# Side-chain preferences of a minibinder against CspD

The binder covers an aromatic face of the cold shock-like protein CspD from Pseudomonadota. Here β-strands expose a tryptophan and several phenylalanines, bordered by polar side chains and lysine-bearing loops. The 92-residue minibinder lays its second and third helices across this surface. All structures and binding outcomes described here are computed predictions, not assay measurements.

Target sequence: MPTGTVKWFNNAKGFGFILPEGGGEDLFAHYSSVEMDGYRTLKAGQPVSFDIEQGDKGLHAKHIRVLKTPASADDSESQDNEKAPNLEDHLITES

Starting binder sequence: SKEEEAKELIKILFAMVEEFKKQVEEAAKKKKISKEEYKEKFSRYESLNSYIKQLDKNGGYSEEILKILRAILDDLKDIIKELKELKKKFFQ

Each variant is compared with its parent, the best design so far, which is initially the starting binder. Mutations always belong to the binder, and their contact partners are marked as CspD or target residues.

## 1. Arg44Asn + Glu64Tyr + Ile68Leu

Arg44Asn + Glu64Tyr + Ile68Leu ranks far worse than the parent. On helix 2, Asn44 stays against CspD Trp8 and adds a hydrogen bond to it. On helix 3, Tyr64 gives up the salt bridge to target Lys57 while reaching His60, and Leu68 touches target His30 as well as Phe28. Binder Ile65 also leaves target Asp56. These mixed gains and losses do not readily explain so large a drop.

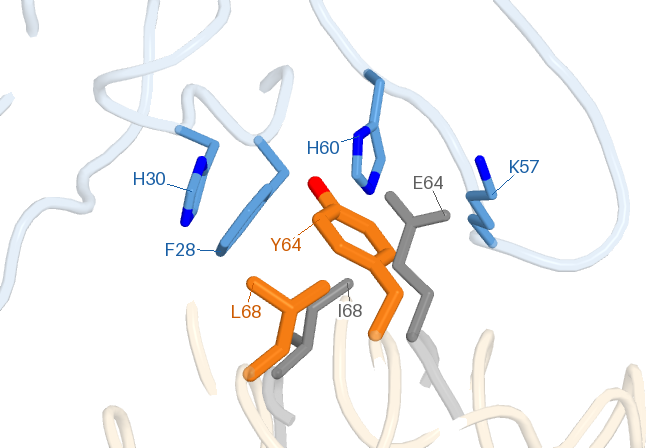
Glu64Tyr and Ile68Leu near CspD Phe28, His30, Lys57 and His60, with old side chains gray, new ones orange and target residues blue. The close-ups each come from a single predicted structure, whose polar contacts are dashed; the text goes by what most predictions agree on, which may be fewer bonds.

## 2. Glu46Leu + Tyr51Gln + Asp78Asn

With Glu46Leu + Tyr51Gln + Asp78Asn, the design ranks much worse. In the parent, Tyr51 of helix 2 nestles among CspD Phe17, Phe28, Lys57 and His60, hydrogen-bonding to His60 and the Lys57 backbone. The variant docks differently, with Gln51 against target Trp8. Asn78 loses the salt bridge to target Lys13, and Leu46 has no lasting partner. Removing the tyrosine plausibly removes an anchor.

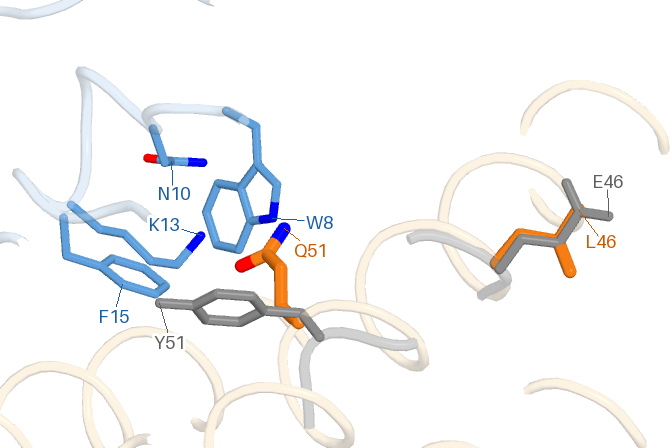
Tyr51Gln and Glu46Leu with CspD Trp8, Asn10, Lys13 and Phe15, the parent overlaid on the new pose.

## 3. Tyr51Gln + Gln54Ile + Ala71Ile

Tyr51Gln + Gln54Ile + Ala71Ile also ranks far worse. Binder Gln54 normally hydrogen-bonds to CspD Glu25 and the Leu59 backbone. In this variant's different pose, Ile54 lies on target Phe15, Phe17 and Phe28, Gln51 bonds to target Lys7, Trp8 and Asp26, and position 71 leaves target Phe15. A new hydrophobic side chain may draw the aromatic patch toward another part of the helix.

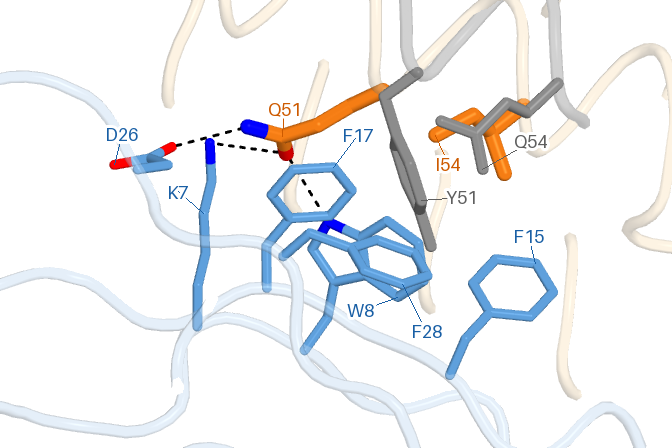
Tyr51Gln and Gln54Ile with CspD Trp8, Phe15, Phe17 and Phe28, the parent overlaid on the new pose.

## 4. Arg44Glu + Tyr51Asn + Ile68Glu

The variant Arg44Glu + Tyr51Asn + Ile68Glu ranks far worse. No reliable complex emerges, so its contacts are unknown. Besides losing the tyrosine ring, it puts carboxylates where the parent rests on CspD Trp8 and Phe28, probably a poor match for aromatic faces.

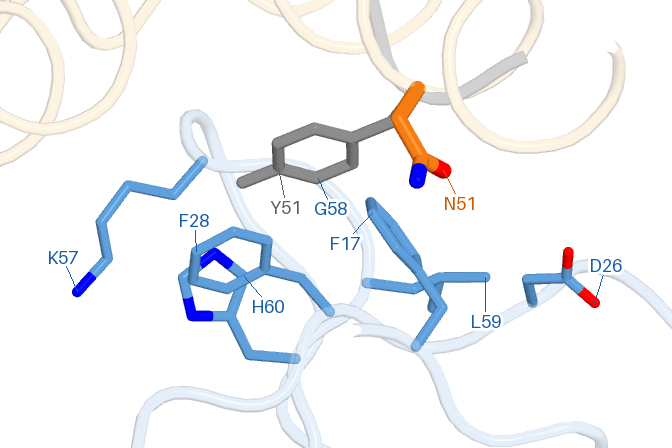
Tyr51Asn placed on the parent's pose, near CspD Phe17, Phe28, Lys57 and His60.

## 5. Tyr51Asp + Ile68Leu + Ala71Tyr

Tyr51Asp + Ile68Leu + Ala71Tyr ranks much worse as well, and its placement on the target is uncertain. Aspartate would bring a short, charged side chain to CspD Phe17 and Phe28, where shedding its water is likely costly. Tyr71 might also crowd target Phe15, but the effects cannot be separated.

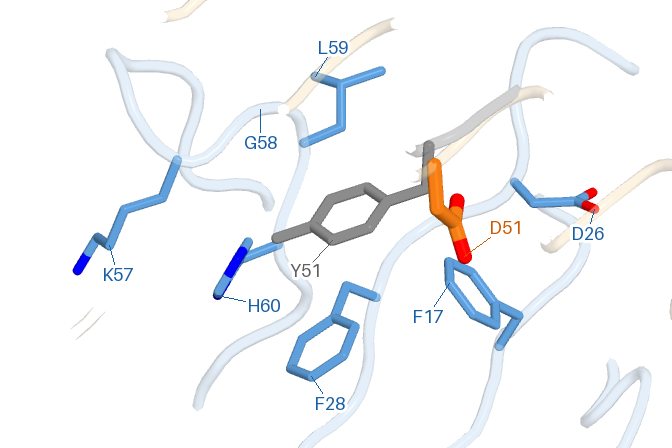
Tyr51Asp placed on the parent's pose, near CspD Phe17, Phe28, Lys57 and His60.

## 6. Ser43Gln + Gln54Asn + Asp75Asn

Combining Ser43Gln + Gln54Asn + Asp75Asn gives a design that ranks far worse. Gln43 reaches CspD Lys7, and Asn75 trades a hydrogen bond to target Asn10 for contact with Lys13. Asn54, a methylene shorter than glutamine, loses the bonds to target Glu25 and Leu59. Binder Tyr51 and Asn58 also release the backbone of the target's Gly55–Lys57 loop, suggesting that this whole edge loosens.

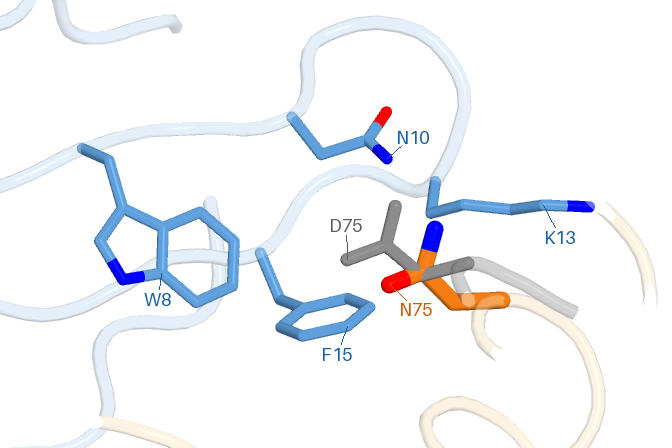
Asp75Asn beside CspD Trp8, Asn10, Lys13 and Phe15.

## 7. Ser47Gly + Glu64Arg + Ile72Leu

Ser47Gly + Glu64Arg + Ile72Leu ranks far worse and yields no dependable pose. Glycine lacks the hydroxyl of binder Ser47, which hydrogen-bonds to CspD Trp8 and Asp26, and it tends to destabilize helices. Arg64 would face target Lys57 with a like charge, and Leu72 reshapes a side chain resting on target Phe15. Any of these could contribute.

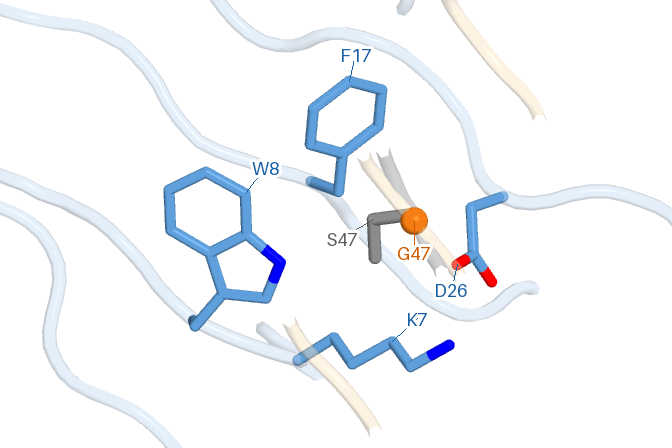
Ser47Gly placed on the parent's pose, near CspD Lys7, Trp8, Phe17 and Asp26.

## 8. Asp74Ser + Asp75Phe + Ile79Leu

Asp74Ser + Asp75Phe + Ile79Leu ranks better and becomes the parent. On helix 3, Phe75 gives up aspartate's hydrogen bond to CspD Asn10 but spreads across target Trp8, Asn10, Lys13 and Phe15. Ser74 turns simple contact with target Lys13 into a hydrogen bond, while position 79 stays off the interface. Nonpolar coverage of the aromatic patch is a likely benefit, although no mutation is tested alone.

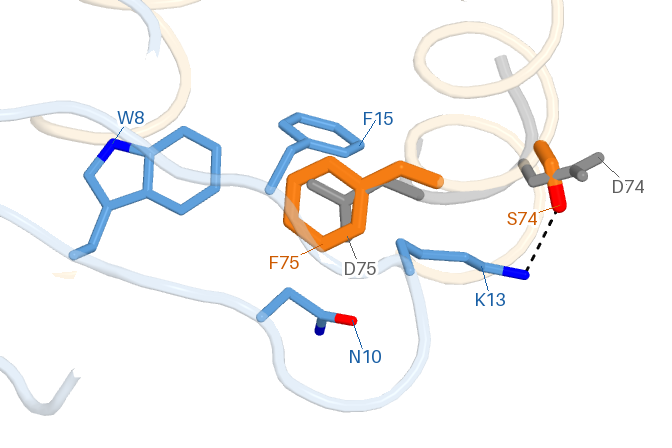
Asp75Phe and Asp74Ser beside CspD Trp8, Asn10, Lys13 and Phe15.

## 9. Ser43Glu + Ser47Glu + Ser50Ala

Against the new parent, Ser43Glu + Ser47Glu + Ser50Ala ranks far worse. Both glutamates form salt bridges with CspD Lys7, but Glu47 puts negative charge beside target Asp26, formerly serine's hydrogen-bond partner. Ala50 loses a glancing contact with target Glu25, and binder Leu48 and Tyr51 lose packing against target Trp8 and Lys57, respectively. Repulsion and added bulk may outweigh the new ion pairs.

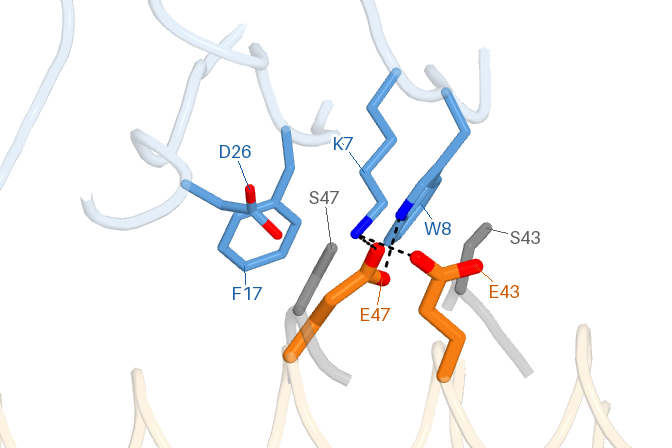
Ser47Glu and Ser43Glu beside CspD Lys7, Trp8, Phe17 and Asp26.

## 10. Glu40Gln + Arg44Ile + Ala71Leu

Glu40Gln + Arg44Ile + Ala71Leu ranks better, and all three mutations join the parent. Ile44 keeps arginine's contact with CspD Trp8 without the charge. Leu71 reaches target Lys13 in addition to Phe15, and binder Leu48 now meets that phenylalanine too. Position 40 remains out of contact. The gain plausibly reflects a more continuous hydrophobic surface across both helices.

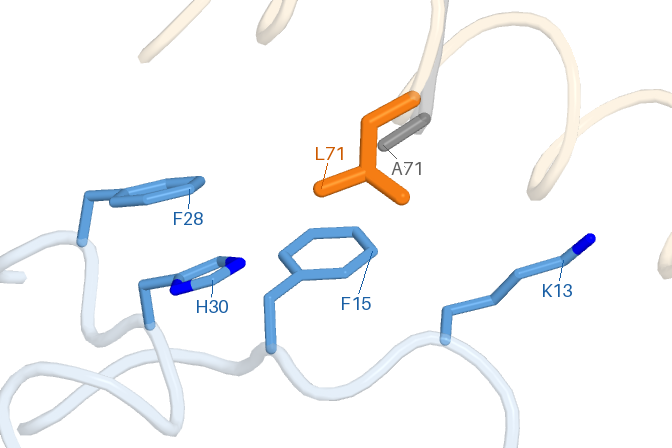
Ala71Leu beside CspD Lys13, Phe15, Phe28 and His30.

## 11. Lys41Gly + Tyr51Phe + Ile72Phe

The design carrying Lys41Gly + Tyr51Phe + Ile72Phe ranks worse, and its pose shifts. Phe51 still lies on CspD Phe17 and Phe28 but loses the hydrogen bonds to target Lys57 and His60. Phe72 extends from target Phe15 onto Phe17 and Phe28. The tyrosine hydroxyl may help position the binder, though the bulk of Phe72 or a helix weakened by the noncontacting Gly41 could also matter.

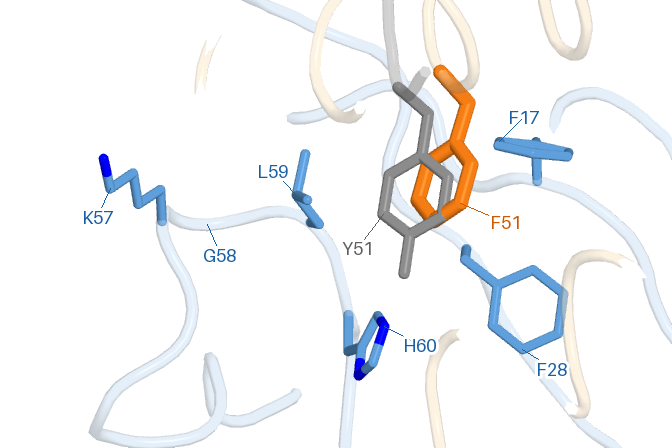
Tyr51Phe beside CspD Phe17, Phe28, Lys57, Leu59 and His60.

## 12. Ala6Lys + Leu55Ile + Ile65Leu

Ala6Lys + Leu55Ile + Ile65Leu ranks about level with the parent, which is retained. Position 6 on helix 1 stays clear of the target, and both Ile55 and Leu65 remain against CspD Lys57. Target Asp56 loses its contact with position 65 but gains a hydrogen bond from binder Ser62, while binder Tyr51 loses packing against target His60. Similar aliphatic side chains appear tolerated here.

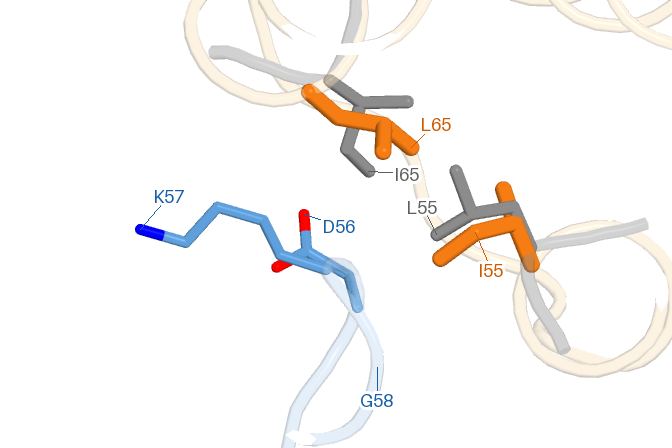
Leu55Ile and Ile65Leu beside CspD Asp56, Lys57 and Gly58.

## 13. Ser47Ile + Leu48Met + Ile72Tyr

Ser47Ile + Leu48Met + Ile72Tyr ranks much worse, with no trustworthy docking. Isoleucine cannot replace serine's side-chain hydrogen bonding at CspD Trp8 and Asp26. Met48 and Tyr72 also alter the surface that covers target Phe15. Every replacement of Ser47 tried accompanies a large drop, which suggests a need for a small polar residue, though other mutations are always present.

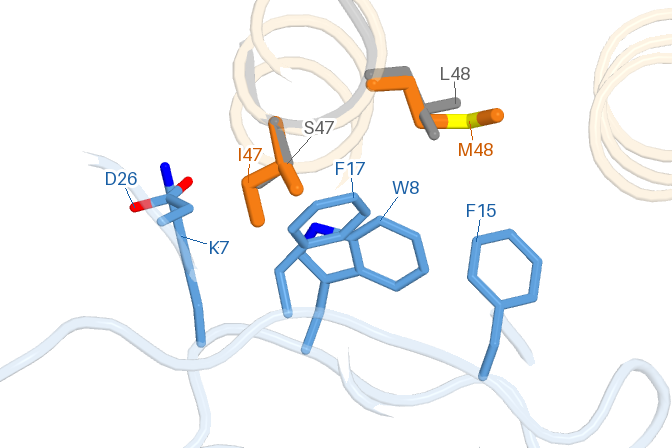
Ser47Ile and Leu48Met placed on the parent's pose, near CspD Trp8, Phe15, Phe17 and Asp26.

## 14. Ile44Phe + Gln54Trp + Leu55Tyr

With Ile44Phe + Gln54Trp + Leu55Tyr, the binder ranks worse. Phe44 stays on CspD Trp8. Trp54 rests against target Lys57 and Leu59 without glutamine's hydrogen bonds, and Tyr55 leaves target Lys57 to bond with His60. As in variant 6, binder Tyr51 and Asn58 lose their bonds to the target loop backbone, so the larger rings may disrupt this polar network.

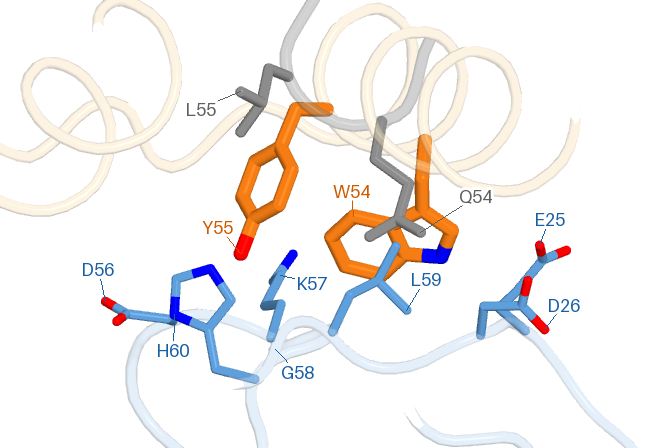
Gln54Trp and Leu55Tyr beside CspD Glu25, Lys57, Leu59 and His60.

## 15. Ile44Arg + Leu48Glu + Phe75Met

Ile44Arg + Leu48Glu + Phe75Met ranks far worse. Met75 keeps phenylalanine's partners, and Arg44 still touches CspD Trp8 while adding a salt bridge to target Glu82. However, where Leu48 spans target Trp8, Phe15 and Phe17, Glu48 meets only the tryptophan. A charge in the hydrophobic center is the likeliest cause.

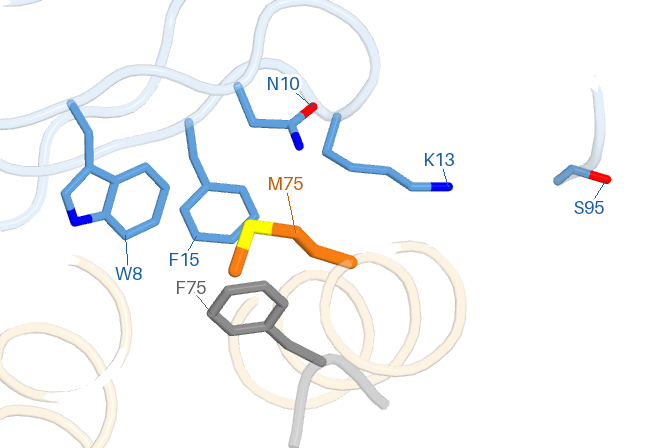
Phe75Met beside CspD Trp8, Asn10, Lys13 and Phe15.

## 16. Glu46Asp + Phe75Leu + Glu82Asp

Glu46Asp + Phe75Leu + Glu82Asp leaves the ranking essentially unchanged and is not carried forward. Like phenylalanine, Leu75 covers CspD Trp8, Asn10, Lys13 and Phe15, implying that the site does not require a ring. Asp46 keeps the parent's salt bridge to target Lys7, though it sits near the like-charged target Asp26. Binder position 82 loses only a faint contact with target Ser95.

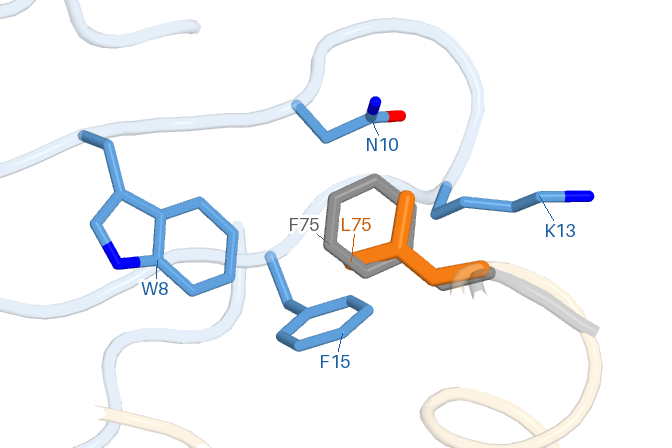
Phe75Leu with CspD Trp8, Asn10, Lys13 and Phe15, the parent overlaid on the variant's pose.

## 17. Lys41Arg + Tyr51Gln + Leu71Arg

The variant Lys41Arg + Tyr51Gln + Leu71Arg ranks far worse. Gln51 keeps contact with CspD Phe17 and the Lys57 backbone but loses target Phe28 and His60. Arg71 leaves target Lys13 and bonds to His30, while binder Ile72 comes off target Phe15. Arg41 has no lasting partner. Glutamine seems to reproduce some of tyrosine's polar role but little of its packing.

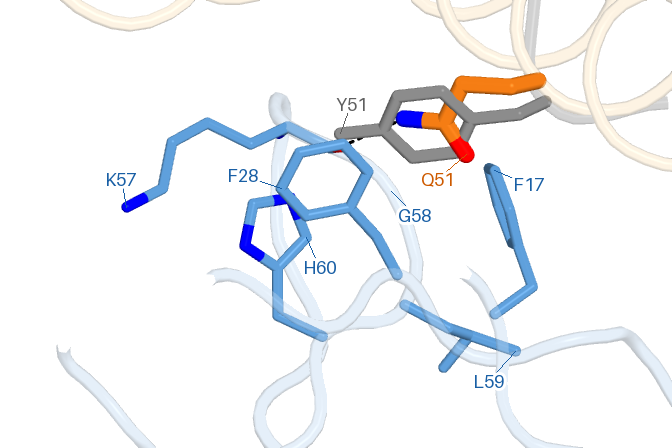
Tyr51Gln beside CspD Phe17, Phe28, Lys57 and His60.

## The final design and what CspD favors

The best design is variant 10, which carries Glu40Gln + Arg44Ile + Ala71Leu + Asp74Ser + Asp75Phe + Ile79Leu. It ranks far better than the starting binder, and its interface is predicted with confidence.

Final binder sequence: SKEEEAKELIKILFAMVEEFKKQVEEAAKKKKISKEEYKQKFSIYESLNSYIKQLDKNGGYSEEILKILRLILSFLKDLIKELKELKKKFFQ

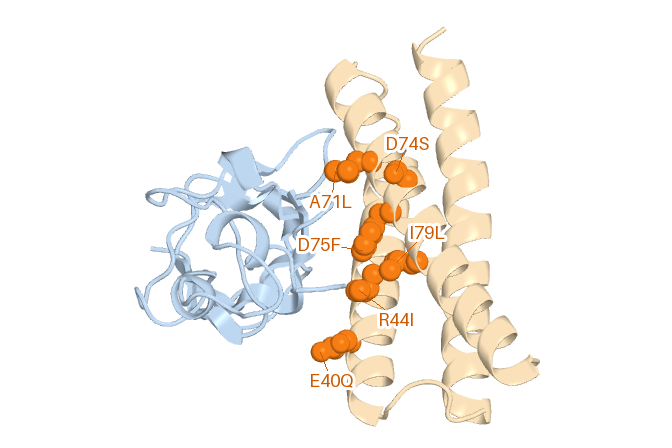
The final complex, with CspD pale blue, the binder pale orange and side chains that differ from the start as orange spheres.

The predictions favor hydrophobic coverage of CspD Trp8, Phe15, Phe17 and Phe28, supplied by binder Ile44, Leu48, Ile68, Leu71, Ile72 and Phe75, with leucine an apparent alternative at 75. Position 51 favors tyrosine, which combines ring packing with hydrogen bonds to target His60 and the Lys57 backbone. Position 47 favors serine, small enough to fit beside target Trp8 and Asp26 and bond to both.

At the rim, the favored design keeps Gln54 bonded to target Glu25 and Leu59, Asn58 bonded to target Gly55, and leucine or isoleucine at 55 and 65 against target Lys57. Binder Glu46 pairs with target Lys7, while Ser74 and Asp78 engage target Lys13.

The predictions disfavor replacing Tyr51, Ser47 or Gln54, placing charges at 48, 68 or 71, and enlarging Ile72 to an aromatic residue. Extra peripheral salt bridges do not rescue variants with a disturbed center. Because the mutations come in groups, each of these positional preferences remains an inference.